# Antibody Fv replacements against archaeal ribosomal protein S24e

The target is the archaeal 30S ribosomal protein S24e: MEIIDRKDNPLLNRVEMRFVWNHEGKATPTRREMVEAAAKSEPNAKKELTYIKDVRTVFGKGRTEGIALIYSSAESASMEPSYVSARHKDLFEESPSESKESTE

The starting Fv, with VH and VL each numbered sequentially: VH: DVQLKQSGSSLVQPSQSLSVTCTVSGFSLTSYEVHWVRQSPGKGLEWLGVIWGSGKTDYNAAFISRLSITKDNSKSQVFFKMNSLQARDTAIYYCARDVNTNGNLSGMAYWGQGTSVTVSS VL: DIQVTQTPSSLSASLGGKVTITCKTSQDVGFFLAWYQHKPGKGPRLLIHYIDILEPGIPSRFSGSGSGRDYSFSISNLEPEDIATYYCLQLSDDPTFGGGTKLEIK

Modelled complex:
């Protein structure tokens, strides 16, 4: 994931990032993979407070583009439209049995 | 500092070939893409092609049959060759570096001084 | 290949005014759109890349916007130095310039 633009939005208590992901010869990244990559690129980001929006995949080029929103708090994140929050529901809420399958 | 220096102006007879050398400094040809663009009096700006850091090339479909872009990374040189020139090919030819260092083209921020090419019989 | 239709082809405006130039693409080009200024006797100058990111040294009176197939470029507080031809460039696939817009200031 390459971050092409990063903005602080203090009114909404979030970081707004435009990104490009080159995956030629690989599967299109999942929403979970994009959330994890975006949160990893931002200091002190929490993946549970990271939302991916406006995803566009350029088939044939193996390129995916989108917007990542990284909130500083759960209260600020509640400002997201319900349909966006629904797409991110349970991405990182793993059951205890599923979390044991994580690779190191 | 990033610089692109092109070989000088040319007067070319119809059906002859054009060769332009772009010598670069301040960056590695293995890290950045180099484009070729021409400016003609009647048509404005036209993108001709690009050579990638990897050495892969992409060409404008209208020119692909007569255009060749190659490079020598160790000499920091890019070579532009276009065959079978006609009067409509009279233009200023530029090499330009892309702003991006990876698998995307994003725009050309650094330009050579241009090579004026006149095709006349 | 992606076709780019740039409008208007020419434009006349007053000092201190605002102008807007548009580019329509035959396919969605996403973030991969740039804007150039070209003056007679000089090489092209990159003003904006990634739709709205100004290049270093470009005044904030230049701006870009758009998404999908529809992109706009604006100059506010027009100055005499803005007399030029302006081009958009899509880079989502093999790059394609728009036809250009010649700006004159009265």
């Amino acid at each position: 994931m390459e971050i092409i633009d990063r903005k602080d939005n203090p009114l909404l208590n979030r970081v707004e990032m435009r990104f490009v992901w080159n995956h030629e010869g690989k599967a299109t990244p999942t929403r979970r993979e994009m959330v994890e990559a975006a949160a990893k690129s931002e200091p002190n980001a929490k993946k549970e407070l990271t939302y991916i929006k406006d995803v566009r995949t350029v088939f044939g080029k193996g390129r995916t583009e989108g917007i990542a929103l990284i909130y500083s708090s759960a209260e600020s994140a509640s400002m997201e439209p319900s349909y966006v929050s629904a797409r991110h529901k349970d991405l990182f809420e793993e059951s205890p049995s599923e979390s044991k399958e994580s690779t190191e | 500092d990033v610089q692109l220096k092109q070989s000088g102006s040319s007067l070319v007879q119809p059906s002859q070939s054009l060769s332009v050398t772009c010598t670069v400094s301040g960056f590695s040809l293995t890290s950045y893409e180099v484009h070729w663009v021409r400016q003609s009096p009647g048509k404005g700006l036209e993108w001709l092609g690009v050579i990638w850091g990897s050495g892969k090339t992409d060409y404008n479909a209208a020119f692909i049959s007569r255009l060749s872009i190659t490079k020598d990374n160790s000499k920091s040189q890019v070579f532009f060759k276009m065959n079978s020139l006609q009067a409509r090919d009279t233009a200023i030819y530029y090499c330009a570096r892309d702003v991006n260092t990876n698998g995307n083209l994003s725009g050309m921020a650094y330009w050579g001084q241009g090579t004026s090419v006149t095709v006349s019989s | 290949d992606i076709q780019v239709t740039q409008t208007p082809s020419s434009l006349s405006a007053s000092l201190g005014g605002k102008v807007t130039i548009t580019c329509k693409t035959s396919q969605d080009v996403g973030f991969f759109l740039a804007w150039y200024q070209h003056k007679p006797g000089k090489g092209p100058r990159l003003l904006i890349h990634y739709i709205d990111i100004l290049e270093p040294g470009i005044p904030s009176r230049f701006s870009g916007s758009g998404s999908g197939r529809d992109y706009s470029f604006s100059i506010s507080n027009l100055e005499p130095e803005d007399i030029a031809t302006y081009y958009c460039l899509q880079l989502s696939d093999d790059p394609t310039f728009g036809g250009g817009t010649k700006l004159e200031i009265k």

All structures and outcomes here are computed predictions, not laboratory measurements.

## VH N102→M and VL F32→N

The modelled interface deteriorates sharply with this candidate, and no reliable pose emerges. VH N102 in CDR-H3 has no steady contact to lose, but VL F32 in CDR-L1 rests against target V20, R63 and E65. A small, polar asparagine probably cannot cover that surface as the ring does, though the methionine may also contribute. The starting design remains the reference.

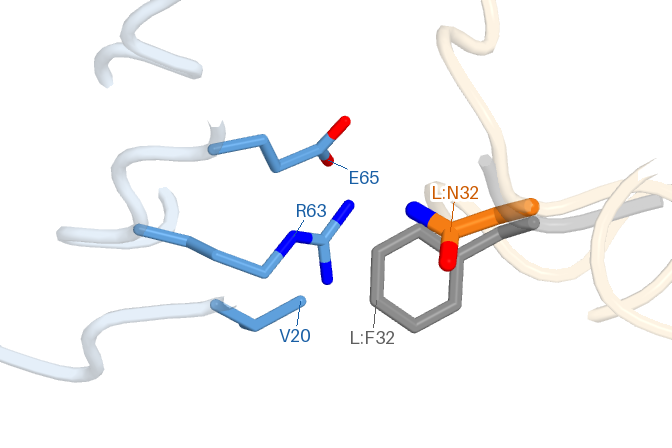
VL F32→N near target V20, R63 and E65, overlaid on the earlier pose, with the old side chain gray, the new one orange and the target blue. Only one of the repeated predictions is pictured each time, with dashes for its possible hydrogen bonds; only those that persist from model to model count as bonds in the text.

## VH N104→F and VL D52→Q

This pair makes the modelled interface deteriorate badly, leaving the Fv without a credible placement. VH N104 only brushes target E2, V20, N22 and R63, while VL D52 in CDR-L2 forms a salt bridge with target R18. Phenylalanine may be too bulky for its spot, or the longer glutamine may meet R18 poorly. Neither is kept.

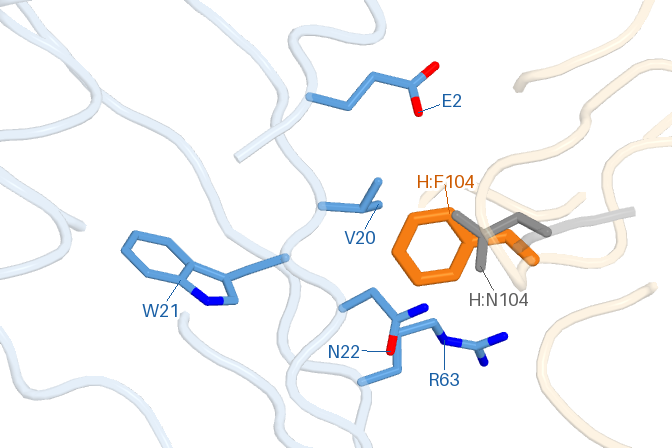
VH N104→F beside target E2, V20, W21, N22 and R63.

## VH W52→Y and VL D93→E

The modelled interface improves, and this candidate becomes the reference. VH position 52 in CDR-H2 has no steady contact with either ring. In CDR-L3, VL D93 forms a salt bridge with target K61, whereas E93 only grazes target V58, K61 and R63.

The gain seems to lie elsewhere: VH D58 and VL D94 now both pair with target K61, and VH K56 pairs with target E24. Either replacement might be letting the loops settle into this wider network of charges.

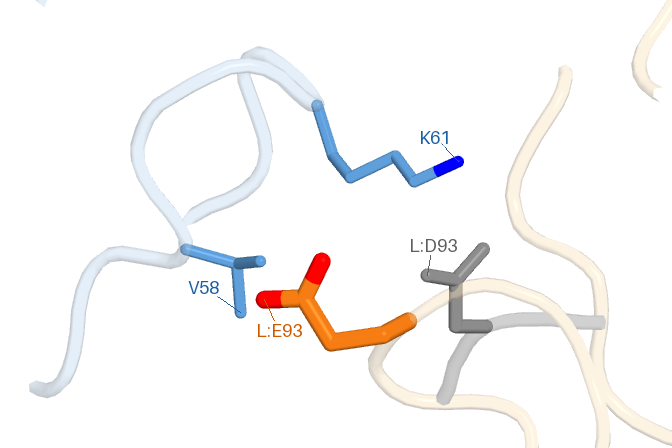
VL D93→E with target V58 and K61.

## VH K56→R and VL E93→Y

Here the modelled interface deteriorates severely, with no dependable pose. In the reference, VH K56 makes the salt bridge to target E24, and VL E93 lies lightly against target V58, K61 and R63. Arginine keeps the charge but changes its geometry, and tyrosine puts a neutral ring where an acid faces basic residues. Either could be responsible, and both are dropped.

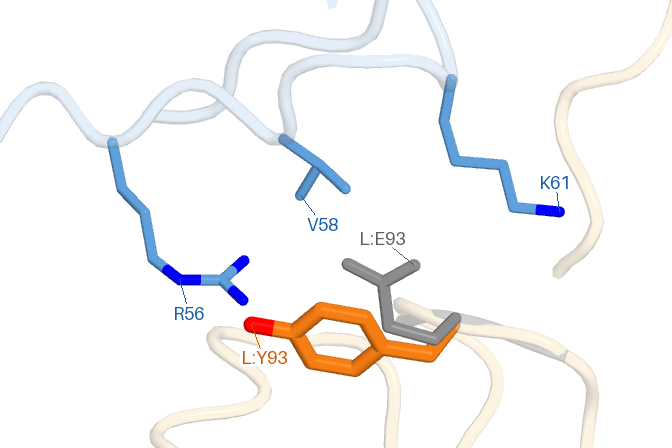
VL E93→Y overlaid on the earlier pose, near target R56, V58 and K61.

## VL Y50→R and VL I53→F

A large deterioration of the modelled interface follows these CDR-L2 replacements, and the pose becomes uncertain. VL Y50 packs against target E2 and I4, hydrogen-bonds to E2 and has a backbone hydrogen bond with target R18. VL I53 merely skims target I4, D5 and R18. Losing the well-connected tyrosine is the likelier cause, especially as arginine brings positive charge close to R18. The reference stands.

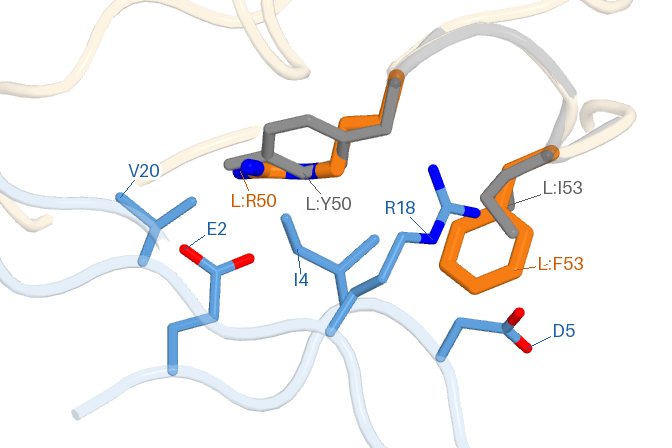
VL Y50→R and I53→F overlaid on the earlier pose, with target E2, I4, D5, R18 and V20.

## VL D52→N and VL P95→G

With these two the modelled interface improves, and both carry forward. VL D52 pairs with target R18 but also sits near the like-charged target D5. N52 keeps a hydrogen bond to R18 without that repulsion. VL position 95 makes no steady contact before or after, though glycine may loosen CDR-L3. Elsewhere, VH N104 loses a hydrogen bond to target N22.

The salt bridge to R18 is evidently dispensable. The earlier glutamine is neutral too, so its candidate may have suffered from the extra length or from VH F104.

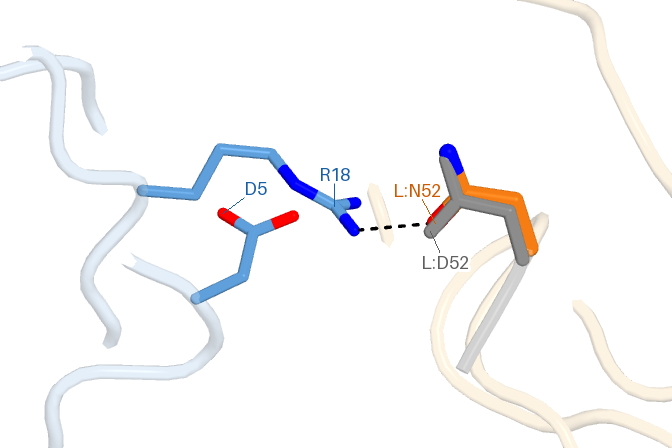
VL D52→N with target D5 and R18.

## VL D28→E, Y50→E, I51→V and S92→N

The modelled interface deteriorates greatly, and no convincing pose remains. VL D28 in CDR-L1 holds target R56 through a salt bridge and a backbone hydrogen bond. VL S92 hydrogen-bonds to R56 and has a backbone bond with target R63. VL Y50 covers target E2, I4 and V20, while VL I51 hardly reaches target R18. Glutamate at VL 50 would remove the ring and place an acid beside E2, but four simultaneous changes cannot be untangled. None is retained.

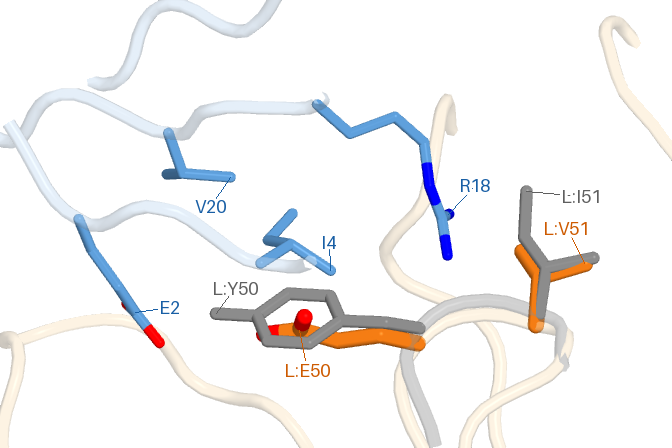
VL Y50→E and I51→V overlaid on the earlier pose, near target E2, I4, R18 and V20.

## VH G103→N and VH N104→K

This CDR-H3 candidate makes the modelled interface deteriorate, so the reference is unchanged. VH G103 has a backbone hydrogen bond with target N22, whereas N103 bonds to the backbone of target K61. VH N104 packs on target V20 and R63, whereas K104 packs on V20 and E2 and forms a salt bridge with E2.

VH Y52 also gains a hydrogen bond to target K61, and VL F32 gains packing on target E65. However, the hydrogen bonds from VH N102 to target E2 and VL L91 to target R63 disappear, along with the salt bridge from VL D94 to K61. The new contacts apparently fail to repay the disruption.

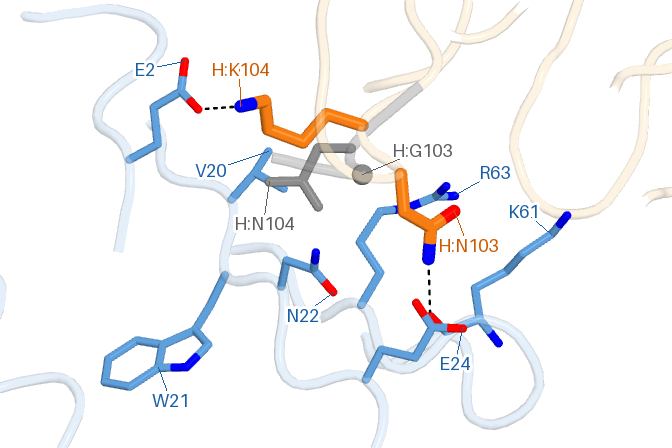
VH N104→K and G103→N among target E2, V20, W21, N22, E24, K61 and R63.

## VL G30→R, Y50→F, I51→F and N52→L

The result is a steep deterioration of the modelled interface, with no trustworthy pose. Phenylalanine at VL 50 lacks the hydroxyl that can bond to target E2, and leucine at VL 52 cannot replace the side-chain hydrogen bond to target R18. VL G30 just touches target R56 and E65, and VL I51 just touches R18, so both may lack room for large residues. Any of these could matter, and all are discarded.

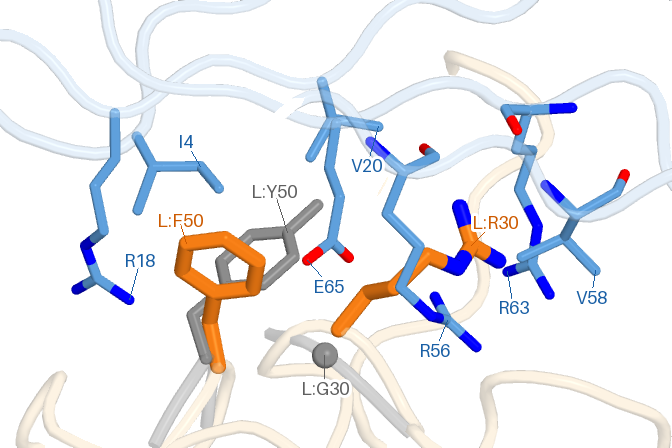
VL Y50→F and G30→R overlaid on the earlier pose, with target I4, R18, V20, R56, V58, R63 and E65.

## VL I51→L and VL S92→L

Again the modelled interface deteriorates heavily, and the Fv cannot be placed reliably. VL I51 is marginal to the contact with target R18, but VL S92 hydrogen-bonds to target R56 and has a backbone bond with target R63. A hydrophobic leucine seems a poor partner for these arginines, although the change at VL 51 could also distort CDR-L2. The reference stays.

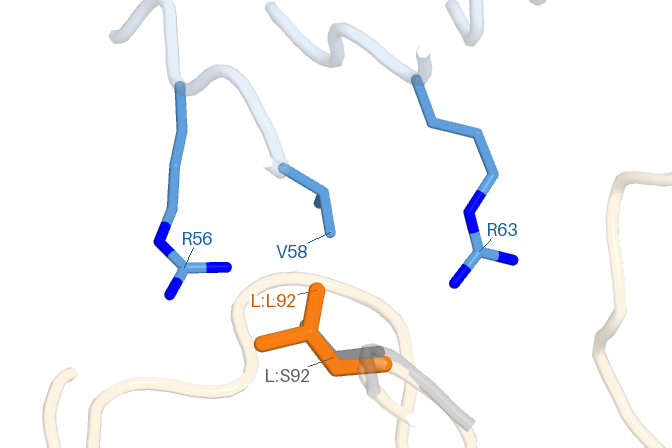
VL S92→L beside target R56, V58 and R63.

## VL N52→L and VL L91→Y

The modelled interface deteriorates markedly for this pair, which yields no clear pose and is set aside. Leucine again removes the amide through which VL N52 bonds to target R18. VL L91 has a backbone hydrogen bond with target R63, which a bulkier tyrosine might disturb by shifting CDR-L3.

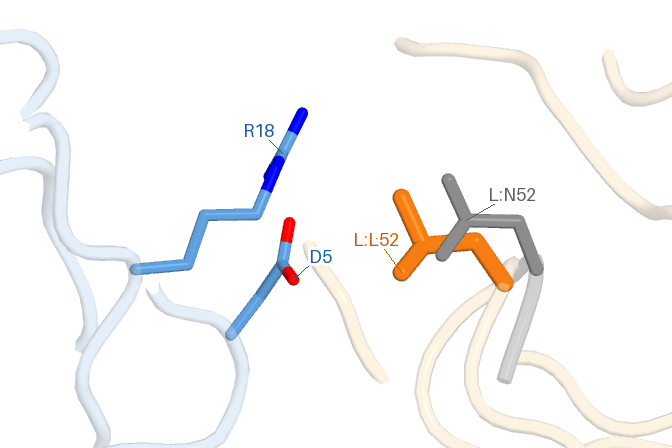
VL N52→L with target D5 and R18.

## VL D28→Y and VL G30→K

Together these make the modelled interface deteriorate drastically, leaving the pose unresolved. Tyrosine removes the salt bridge from VL D28 to target R56. Lysine adds positive charge where VL G30 lightly meets target R56 and E65. Both plausibly make CDR-L1 less welcoming to that arginine, and neither is adopted.

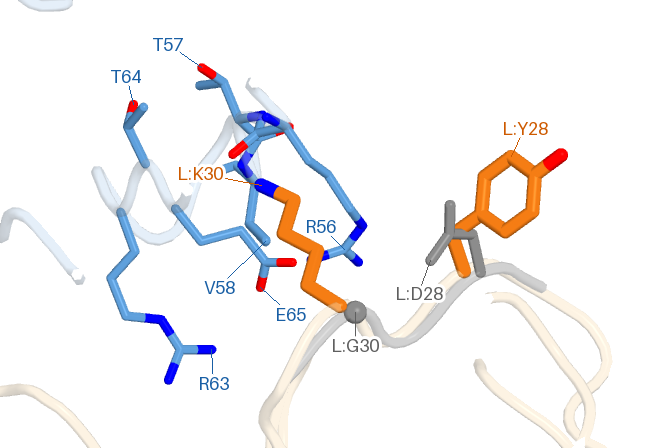
VL G30→K and D28→Y overlaid on the earlier pose, near target R56, T57, V58, R63, T64 and E65.

## VH N102→S, S106→V and A109→D, with VL S92→D

The modelled interface improves, making this candidate the reference. VL D92 turns serine's hydrogen bond with target R56 into salt bridges with both R56 and R63, and keeps the backbone bond with R63. That plausibly outweighs its closeness to the acidic target E65. VH S102 retains the hydrogen bond to target E2 but loses the backbone bond with target N22. VH positions 106 and 109 make no steady contact in either form.

Nearby, VH Y52 gains a hydrogen bond to target K61, VH N100 gains one to E2, and VL F32 packs on E65. Lost are VH N104's packing on target V20, VL L91's bond with R63 and VL D94's salt bridge with K61. VL D92 offers the clearest explanation, but it is not tested alone.

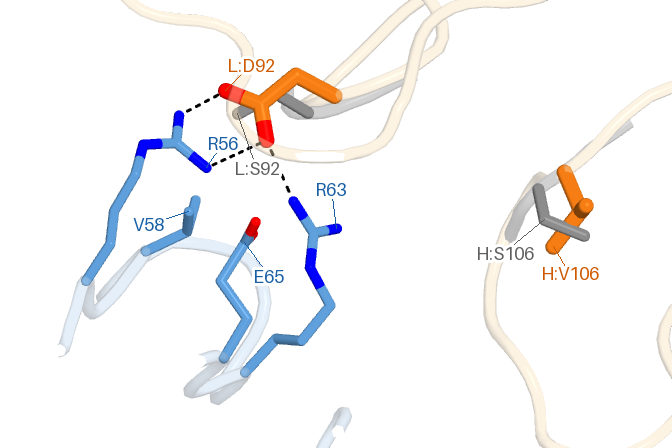
VL S92→D and VH S106→V, with target R56, V58, R63 and E65.

## VH D58→N and VL Y50→R

A major deterioration of the modelled interface results, without a well-defined pose. Asparagine removes the charge that pairs VH D58 with target K61. Arginine removes the ring of VL Y50, which packs on target I4 beside its backbone bond with target R18. Both changes disturb established contacts, so the blame may be shared. The reference holds.

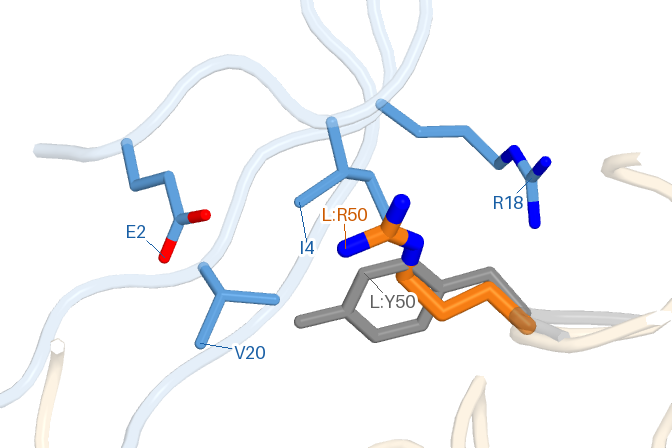
VL Y50→R overlaid on the earlier pose, near target E2, I4, R18 and V20.

## VH S102→N, with VL I53→L, D92→S and G95→P

The modelled interface deteriorates by a wide margin, and the candidate is not kept. The pose shifts, and none of the four new residues steadily contacts the target. Gone are VH S102's hydrogen bond to target E2, VL D92's salt bridges with target R56 and R63, and VL I53's faint contacts. VH Y52, K56 and N100 also lose their bonds to target K61, E24 and E2, respectively.

Three of these replacements restore starting residues that were compatible with the original pose, so lost contacts alone do not explain the shift. The surrounding sequence or VL L53 may matter.

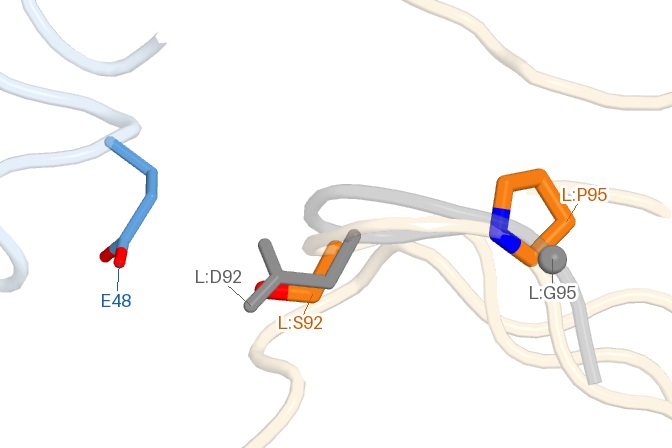
VL D92→S and G95→P with target E48, the old binder overlaid on the new pose.

## The best design and what the target favors

The best design carries VH W52→Y, N102→S, S106→V and A109→D, plus VL D52→N, S92→D, D93→E and P95→G. Its modelled interface is confidently predicted and greatly improved over the start.

Its sequence is: VH: DVQLKQSGSSLVQPSQSLSVTCTVSGFSLTSYEVHWVRQSPGKGLEWLGVIYGSGKTDYNAAFISRLSITKDNSKSQVFFKMNSLQARDTAIYYCARDVNTSGNLVGMDYWGQGTSVTVSS VL: DIQVTQTPSSLSASLGGKVTITCKTSQDVGFFLAWYQHKPGKGPRLLIHYINILEPGIPSRFSGSGSGRDYSFSISNLEPEDIATYYCLQLDEDGTFGGGTKLEIK

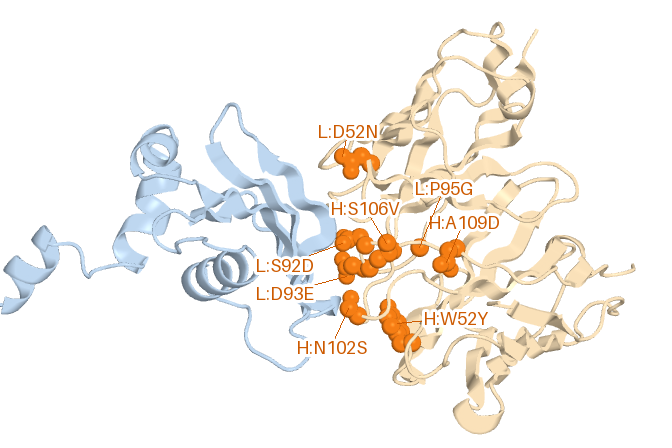
The whole final complex, with the target pale blue, the binder pale orange and side chains that differ from the start as orange spheres.

The predictions favor acids facing the target's basic residues: VL D28 at R56, VL D92 at R56 and R63, and VH D58 at K61. VL E93 and VH Y52 also engage K61, while VH K56 pairs with target E24.

They favor aromatic rings over the target's strands, with VL F31 on I4, R18, E65 and G66, VL F32 on V20, R63 and E65, and VL Y50 on I4. Short, neutral, polar side chains suit the remaining sites: VL N52 at target R18, beside acidic D5, and VH N100 and S102 at target E2.

The predictions disfavor candidates that replace VL Y50 or F32, put leucine at VL 52 or 92, add a basic residue at VL 30, or enlarge VH 104. Since every candidate combines replacements, these preferences are inferred from patterns rather than established for single residues.